Near the start of the target's first helix sits a glutamate, the only acidic residue among the helix side chains of this otherwise greasy site, and a nanobody loop gathered around it. The target was the CDI immunity protein domain-containing protein from Pseudobutyrivibrio, possibly one domain of a longer protein. Immunity proteins of this kind protect bacteria from toxins delivered by neighboring cells.

Every structure and every change in binding described here was computed by a prediction model, not measured, so whether any of these designs binds is unknown.

Target sequence: MDLLQELLFLVFQVDGKLDTTAMLRLADNKAAGIEGITCSYNPDDEDYRDGYVTIDYWLGIEDETQYIEKEKFYNALSKLCDKHLEINPEDGEKIRKYLYKIKNDLKI

Starting nanobody: QVQLVESGGGLVQPRGSLRLSCAASGFTLDSYIVSWYRQAPGKEREMVSTILTLSGVTNYSDSVKGRFTISRDNAKNTVYLHMNSLKPEDTAVYYCNARKKGLNPWGQGTQVTVSS

Numbering is sequential along each chain. The glutamate is Glu6 of the target. In the starting model, the nanobody's CDR2 met it with Leu52, Thr53, Leu54 and Ser55, while Leu52 also lay against the target's Leu59. In CDR1, Ile33 rested on the target's Leu10 and Ile37. In CDR3, Lys101 formed a salt bridge with the target's Asp19 and reached the backbone of Val11. Each variant below was built on the parent sequence, meaning the best design so far.

### Variant 1: serine 55 to histidine

Ser55 lay in CDR2, directly over the target's Glu6. It hydrogen-bonded to that glutamate through both its backbone and its side chain, and also rested against it. The substitution put a much larger aromatic ring in place of a small hydroxyl. The predicted effect was strongly negative, and the parent sequence was kept. The model no longer settled on a reliable docked arrangement, so there were no new contacts to read. Histidine's bulk was probably a poor fit where a small side chain had sat so close to Glu6.

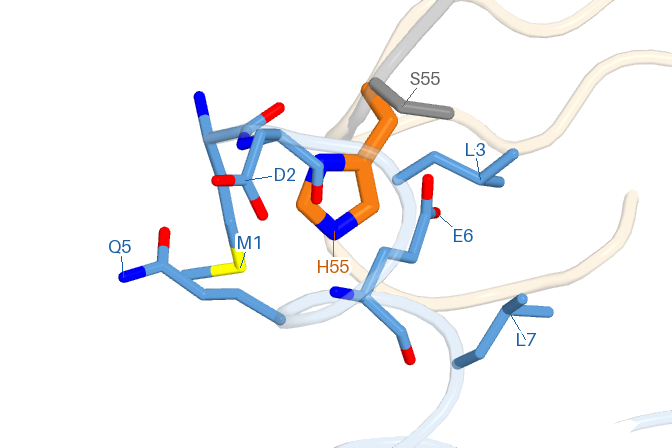
Serine 55 to histidine, with the old side chain in gray, the new one in orange and target residues Met1, Asp2, Leu3, Gln5, Glu6 and Leu7 in blue, the variant being laid onto the earlier design's pose. Dashes in these pictures mark polar contacts in a single prediction; the text goes by what most predictions agree on, which may be fewer bonds.

### Variant 2: serine 55 to arginine

The same serine, with the same contacts to the target's Glu6, was replaced by a long, positively charged side chain. On charge alone, arginine might have seemed a natural partner for a glutamate. The model predicted a large negative effect, and the parent sequence stood. Again the binding arrangement became uncertain. Opposite charge was evidently not enough here, and size may have been the obstacle, as it may have been for histidine.

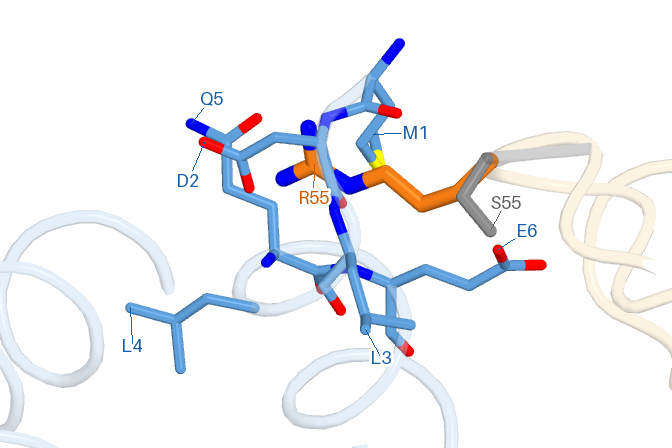
Serine 55 to arginine, laid onto the earlier design's pose, with target residues Met1, Asp2, Leu3, Leu4, Gln5 and Glu6.

### Variant 3: threonine 53 to histidine

Thr53, two positions earlier in CDR2, held the target's Glu6 through a backbone hydrogen bond. The substitution therefore left the bonding group in the chain but changed the side chain beside it. The predicted effect was negative by a wide margin, so the parent sequence did not change. No dependable pose remained in the model. The larger ring may have kept the loop from coming close enough for its backbone to bond.

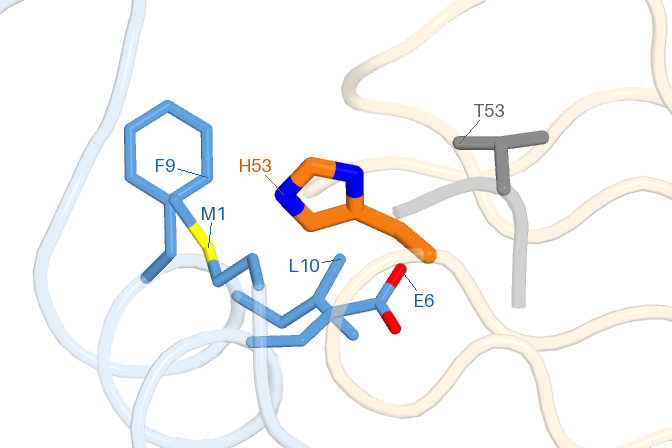
Threonine 53 to histidine, laid onto the earlier design's pose, with target residues Met1, Glu6, Phe9 and Leu10.

### Variant 4: arginine 99 to proline

Arg99 stood at the start of CDR3, where it made only light contact with the target's Glu35 and Trp58. Proline replaced its long, charged side chain with a short, uncharged ring. A strongly negative effect was predicted, and the parent sequence was retained. The model lost confidence in the docked arrangement. Proline could not offer the positive charge that arginine had held near Glu35, which may be part of the reason, although the original contact was slight.

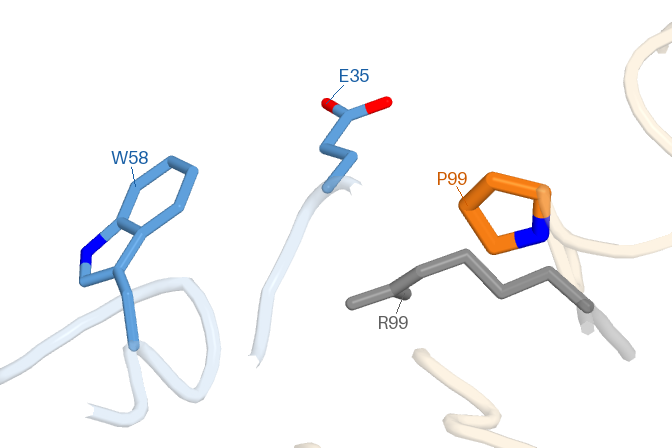
Arginine 99 to proline, with target residues Glu35 and Trp58.

### Variant 5: serine 31 to asparagine

Ser31, in CDR1, just brushed the target's Phe9 and Leu10 on the first helix. Asparagine kept the position polar but made the side chain longer. The predicted effect was positive, and this variant became the new parent sequence. Asn31 now lay firmly against both Phe9 and Leu10, while the binder's Asn59 gave up its packing against the target's Leu59. The likely gain was reach: a slightly larger side chain covered helix surface that serine had hardly touched.

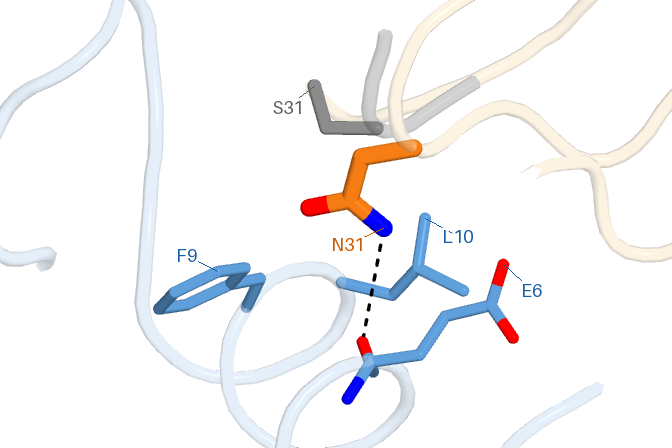
Serine 31 to asparagine, with target residues Glu6, Phe9 and Leu10.

### Variant 6: aspartate 30 to asparagine

Next to the new Asn31, Asp30 had no lasting contact with the target. This substitution removed a negative charge while barely altering the size of the side chain. Its predicted effect was positive, and the parent sequence now carried both Asn30 and Asn31. Asn30 made no steady contact either, so the contacts do not explain the improvement. One possibility is that losing a negative charge eased long-range repulsion from acidic residues on the target.

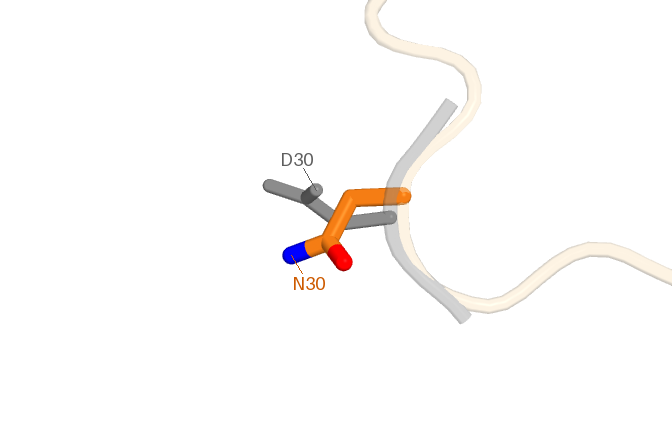
Aspartate 30 to asparagine, with no target residue close enough to be drawn.

### Variant 7: glycine 102 to arginine

Gly102 belonged to CDR3 and had no steady contact with the target. Arginine introduced a long, charged side chain where there had been none. The prediction was strongly negative for this variant, and the parent sequence went on unchanged. The model found no trustworthy pose, and with no contacts before or after, the cause stays open. The result applied to arginine 102 on this particular parent, with the rest of the loop as it was.

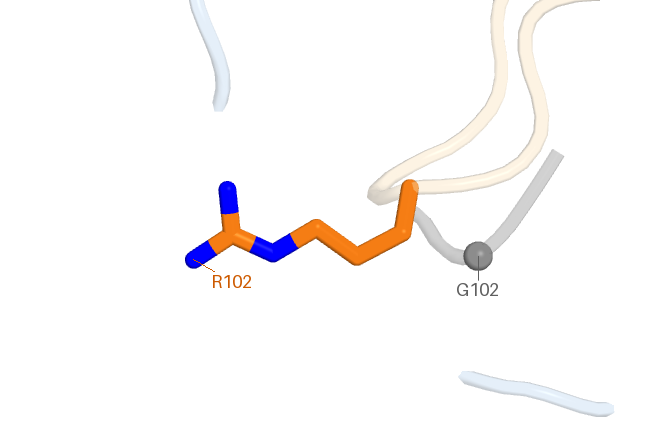
Glycine 102 to arginine, laid onto the earlier design's pose, with no target residue close enough to be drawn.

### Variant 8: asparagine 59 to isoleucine, lysine 100 to glycine, glycine 102 to arginine

Three substitutions came together. Asn59, at the end of CDR2, hydrogen-bonded to the backbone of the target's Glu62. Lys100 lightly touched the target's Leu10 and Ile34, and Gly102 touched nothing steadily. The combined predicted effect was positive, and all three changes joined the parent sequence.

Ile59 packed against the target's Leu59 and Ile61, and Arg102 rested on Val14 and formed a salt bridge with Asp15. Gly100 kept only a light touch on Ile34. Elsewhere, the binder's Asn31 gained a hydrogen bond to the backbone of Phe9 and Ile33 reached Leu59, but Lys65 lost its salt bridge with Glu62. A greasy side chain suited greasy neighbors at position 59, and a positive one suited Asp15. Even so, the trial could not say which substitution earned the gain.

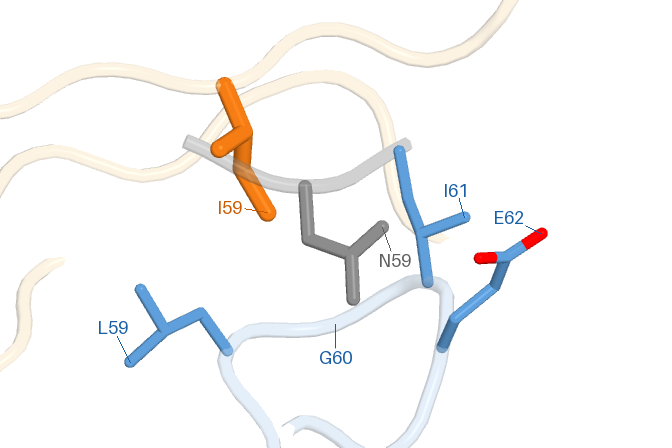
Asparagine 59 to isoleucine, one of this variant's three substitutions, with target residues Leu59, Gly60, Ile61 and Glu62.

### Variant 9: leucine 52 to isoleucine

Leu52, in the middle of CDR2, packed against the target's Glu6 and Leu59. Isoleucine has the same number of atoms but branches closer to the backbone. Despite that small difference, the predicted effect was strongly negative, and the parent sequence held. Ile52 kept Leu59 but lost Glu6, and Thr53 lost its backbone hydrogen bond to the same glutamate. The shape of the side chain, rather than its greasiness, seems to have mattered.

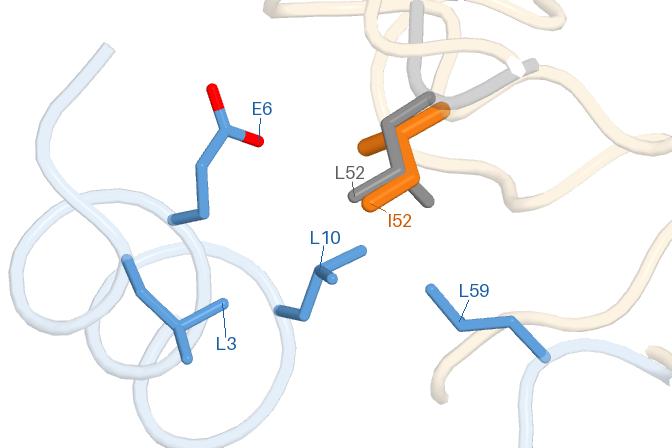
Leucine 52 to isoleucine, with target residues Leu3, Glu6, Leu10 and Leu59.

### Variant 10: leucine 52 to valine

Here the same leucine, resting on the target's Glu6 and Leu59, gave way to a shorter greasy side chain. The predicted effect was negative, though less severely than with isoleucine, and the parent sequence remained. Val52 still packed on Glu6 and Leu59 and even added Leu3, so the list of contacts does not account for the loss. Valine's smaller size may have filled the space less well.

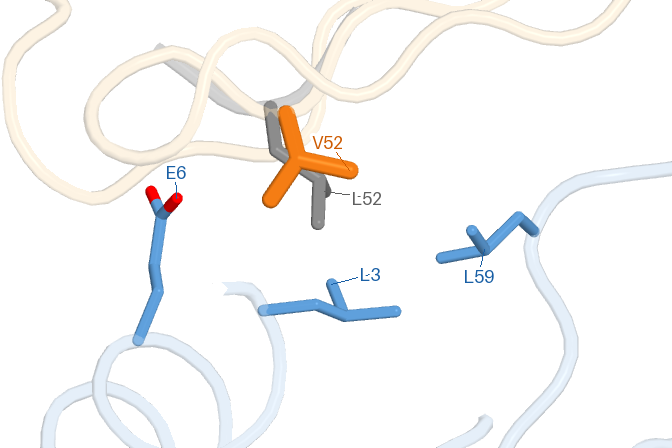
Leucine 52 to valine, with target residues Leu3, Glu6 and Leu59.

### Variant 11: threonine 50 to asparagine, leucine 52 to arginine, glycine 56 to serine

All three positions lay in CDR2. Thr50 packed on the target's Leu59 and hydrogen-bonded to its backbone, Leu52 packed on Glu6 and Leu59, and Gly56 barely met Glu6. Together the substitutions had a strongly negative predicted effect, leaving the parent sequence in place. No firm pose survived. Putting a charged arginine where leucine had met Leu59 was a plausible contributor, but the three changes were not separated.

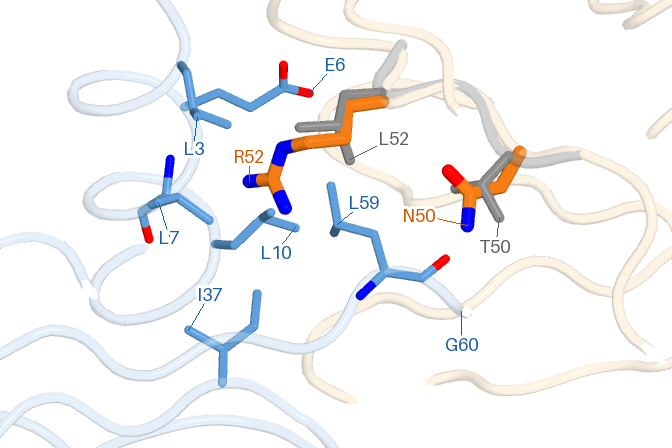
Threonine 50 to asparagine and leucine 52 to arginine, laid onto the earlier design's pose, with target residues Leu3, Glu6, Leu7, Leu10, Ile37, Leu59 and Gly60.

### Variant 12: leucine 52 to histidine

This single substitution replaced the leucine between the target's Glu6 and Leu59 with a polar aromatic ring. The predicted effect was again strongly negative, and the parent sequence was not replaced. The model could not place the variant with confidence. Histidine's polarity and different shape probably made it a weak substitute for leucine beside Leu59.

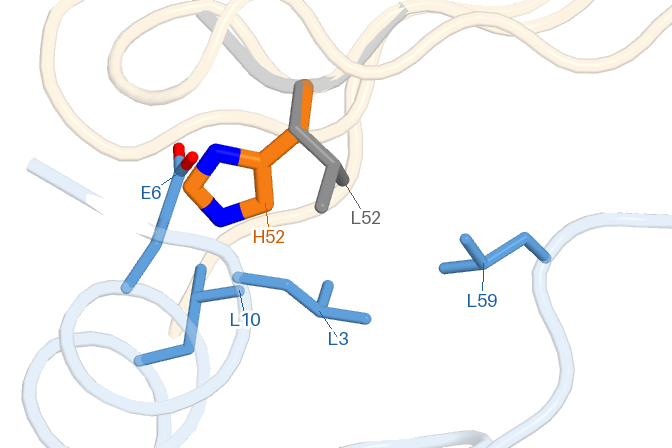
Leucine 52 to histidine, laid onto the earlier design's pose, with target residues Leu3, Glu6, Leu10 and Leu59.

### Variant 13: arginine 102 to leucine

Arg102, now part of the parent sequence, packed on the target's Val14 and formed a salt bridge with Asp15. Leucine gave up the charge but stayed greasy. The predicted effect was neutral, and the parent sequence kept its arginine. Leu102 still packed on Val14 without the salt bridge. Greasy contact may have made up for the lost charge pairing, which suggests that the salt bridge added little on balance.

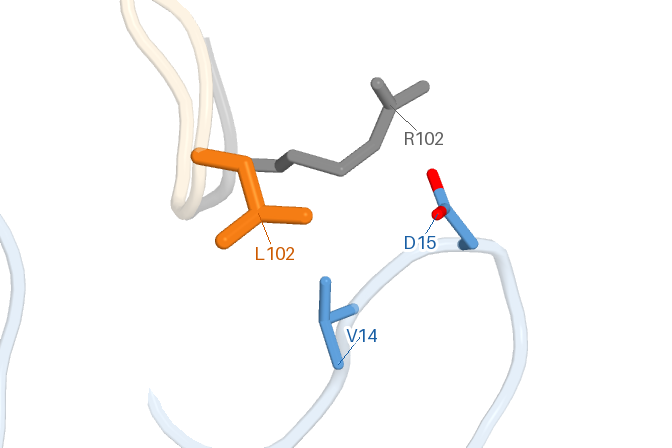
Arginine 102 to leucine, with target residues Val14 and Asp15.

### Variant 14: tyrosine 32 to leucine, threonine 53 to serine, glycine 100 to isoleucine

Tyr32, in CDR1, lightly touched the target's Glu6 and Leu10. Thr53 held Glu6 by a backbone hydrogen bond, and Gly100 grazed Ile34. The three substitutions together gave a strongly negative predicted effect, and the parent sequence was unchanged. The docked arrangement was no longer reliable. With three positions altered at once, the loss could not be assigned to any one of them.

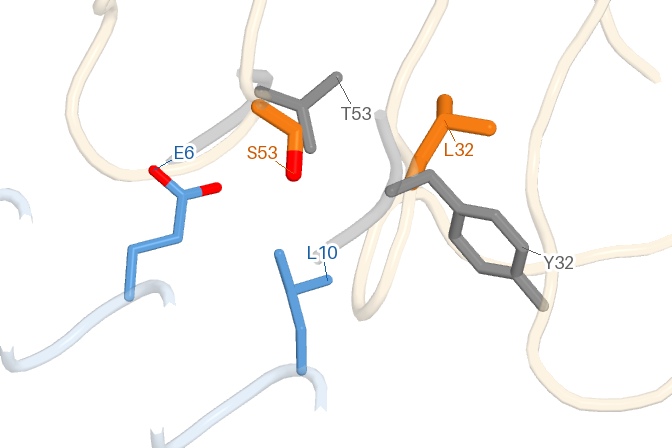
Tyrosine 32 to leucine and threonine 53 to serine, with target residues Glu6 and Leu10.

### Variant 15: tyrosine 32 to methionine

This variant changed Tyr32 alone, replacing an aromatic ring that brushed the target's Glu6 and Leu10 with a flexible, greasy chain. The model predicted a strongly negative effect, and the parent sequence persisted. Met32 made the same light contacts, so they do not explain the size of the loss. The missing aromatic ring or its hydroxyl may have mattered in some way the contacts do not show.

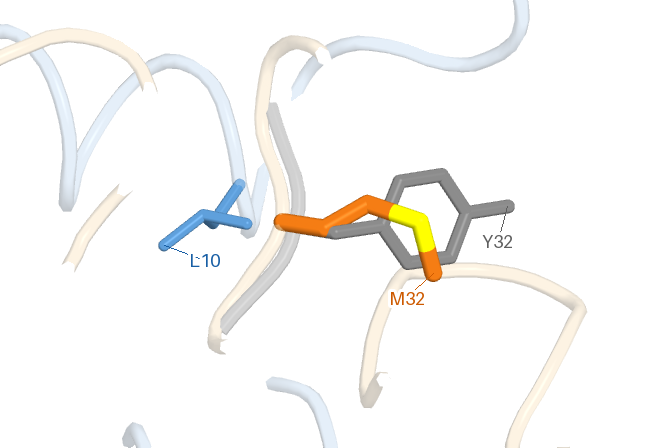
Tyrosine 32 to methionine, with target residue Leu10.

### Variant 16: leucine 54 to phenylalanine, serine 55 to glycine, glycine 100 to valine

Leu54 packed on the target's Met1 and Glu6 and hydrogen-bonded to Glu6 through its backbone. Ser55 rested on Asp2 and Glu6 and bonded to Glu6 through both backbone and side chain, while Gly100 only grazed Ile34. The joint predicted effect was strongly negative, and the parent sequence stayed.

Phe54 kept its contacts and added Phe9, but Gly55 lost all steady contact with the target. Asn31 also lost its hydrogen bond to the backbone of Phe9. Glycine has no side chain with which to bond Glu6, a likely part of the cost, though the three changes came as a set.

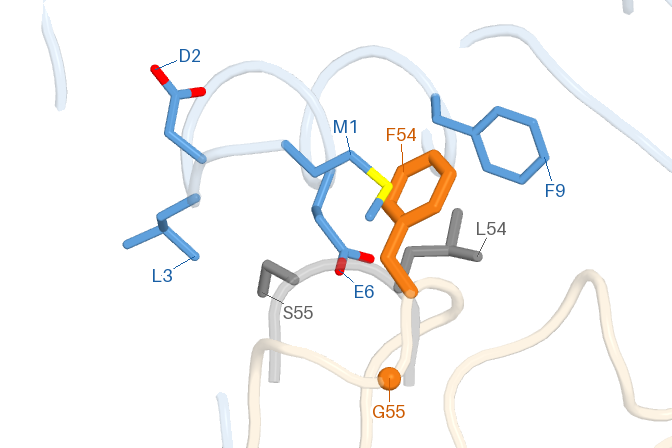
Leucine 54 to phenylalanine and serine 55 to glycine, with target residues Met1, Asp2, Leu3, Glu6 and Phe9.

### Variant 17: leucine 54 to phenylalanine

Taken alone, this substitution put a larger aromatic ring where Leu54 had met the target's Met1 and Glu6. The predicted effect was negative, though not among the most severe, and the parent sequence was kept. Phe54 held the old contacts and gained Phe9, yet Asn31 lost its packing on Leu10. The bulkier ring may have won its new contact at its neighbor's expense.

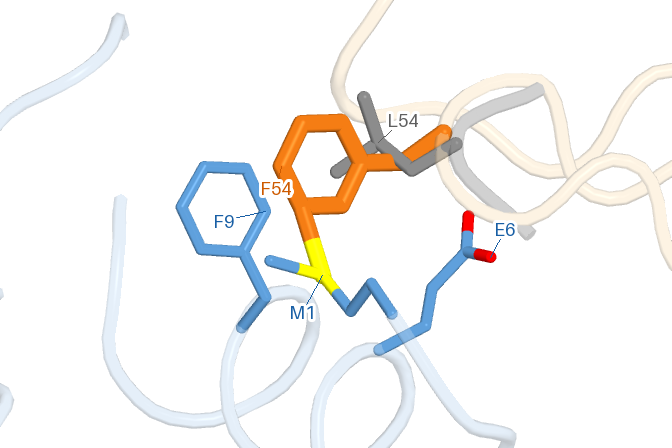
Leucine 54 to phenylalanine, with target residues Met1, Glu6 and Phe9.

### Variant 18: isoleucine 33 to methionine

In the current parent sequence, Ile33 of CDR1 packed on the target's Leu10, Ile37 and Leu59. Methionine was also greasy, but longer and more flexible. A negative effect was predicted, and the parent sequence was retained. Met33 kept Leu10 and Ile37 but lost Leu59, while Leu54 gained Phe9. The compact, branched isoleucine probably filled this greasy spot better.

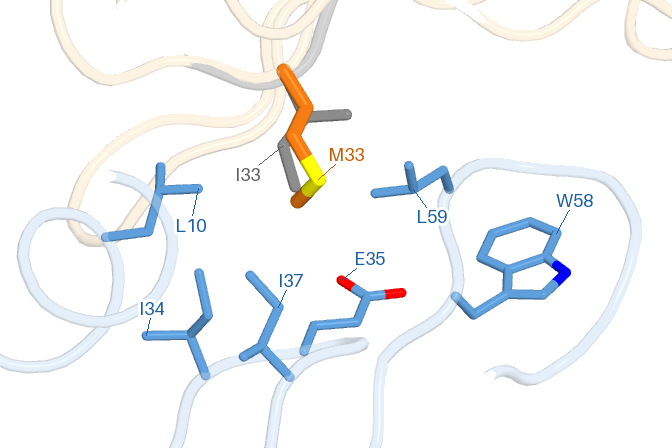
Isoleucine 33 to methionine, with target residues Leu10, Ile34, Glu35, Ile37, Trp58 and Leu59.

### Variant 19: asparagine 31 to serine, isoleucine 59 to asparagine, arginine 99 to lysine

The first two substitutions restored residues of the starting design. Asn31 packed on the target's Phe9 and Leu10 and hydrogen-bonded to the backbone of Phe9. Ile59 packed on Leu59 and Ile61. Arg99 now packed on Glu35 and Trp58 and hydrogen-bonded to the backbone of both. The combined predicted effect was strongly negative, and the parent sequence stood.

Ser31 fell back to a light touch, and Lys99 barely met Glu35. Asn59 still packed on both of its partners. The weaker contacts at positions 31 and 99 fit the loss, but the shares of the three changes remained unknown.

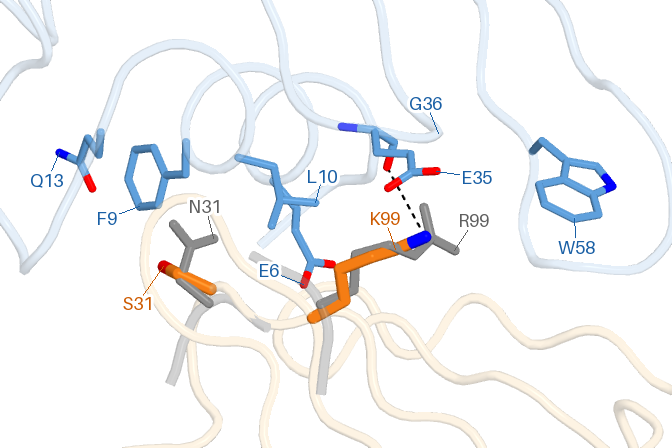
Asparagine 31 to serine and arginine 99 to lysine, with target residues Glu6, Phe9, Leu10, Gln13, Glu35, Gly36 and Trp58.

### The final design

The best design overall was the parent sequence set by variant 8, with Asn30, Asn31, Ile59, Gly100 and Arg102 in place of the starting residues. Compared with the starting design, the predicted effect of these five substitutions was strongly positive, and the model placed the interface with confidence.

Final nanobody: QVQLVESGGGLVQPRGSLRLSCAASGFTLNNYIVSWYRQAPGKEREMVSTILTLSGVTIYSDSVKGRFTISRDNAKNTVYLHMNSLKPEDTAVYYCNARGKRLNPWGQGTQVTVSS

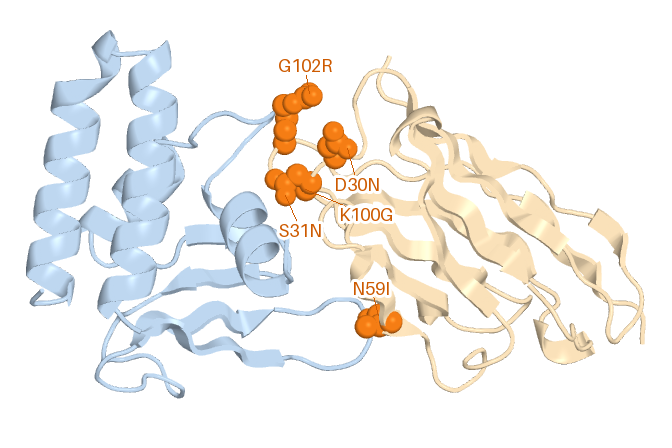
The whole final complex, with the target in pale blue, the binder in pale orange and the side chains that differ from the starting design as orange spheres.

### What this target wants from a binder

The predictions favored a CDR2 that closed tightly around the target's Glu6. Position 55 needed a small side chain that could hydrogen-bond: histidine and arginine each failed there, and glycine failed in company with other changes. Threonine was the best residue seen at position 53, where histidine was harmful and serine was tried only in a losing combination. Leucine was preferred at position 52 over isoleucine, valine and histidine, and at position 54 over phenylalanine.

Around the target's Leu10, Ile37 and Leu59, the predictions favored compact greasy side chains, with isoleucine better than methionine at position 33. Isoleucine at position 59 also suited Leu59 and Ile61, although its own share of the gain was never isolated. Asparagine at position 31 had clearer support, improving the prediction alone by covering Phe9 and Leu10. Tyrosine 32 was worth keeping despite its light contacts, and asparagine was better than aspartate at position 30 for reasons the contacts did not reveal.

In CDR3, arginine at position 99 was favored near Glu35 and Trp58. Proline was poor there, and lysine was tested only alongside other changes. Position 102 accepted either arginine or leucine in the final setting, though arginine had failed before the changes at positions 59 and 100. Lys101 paired with Asp19 throughout the accepted designs, but it was never varied, so its importance is only suggested by its contacts.

The main things to avoid were bulk at positions 53 and 55, and polar or reshaped side chains at position 52. A new contact was also a poor guide by itself, since phenylalanine 54 and valine 52 each gained one and were still predicted to bind less well.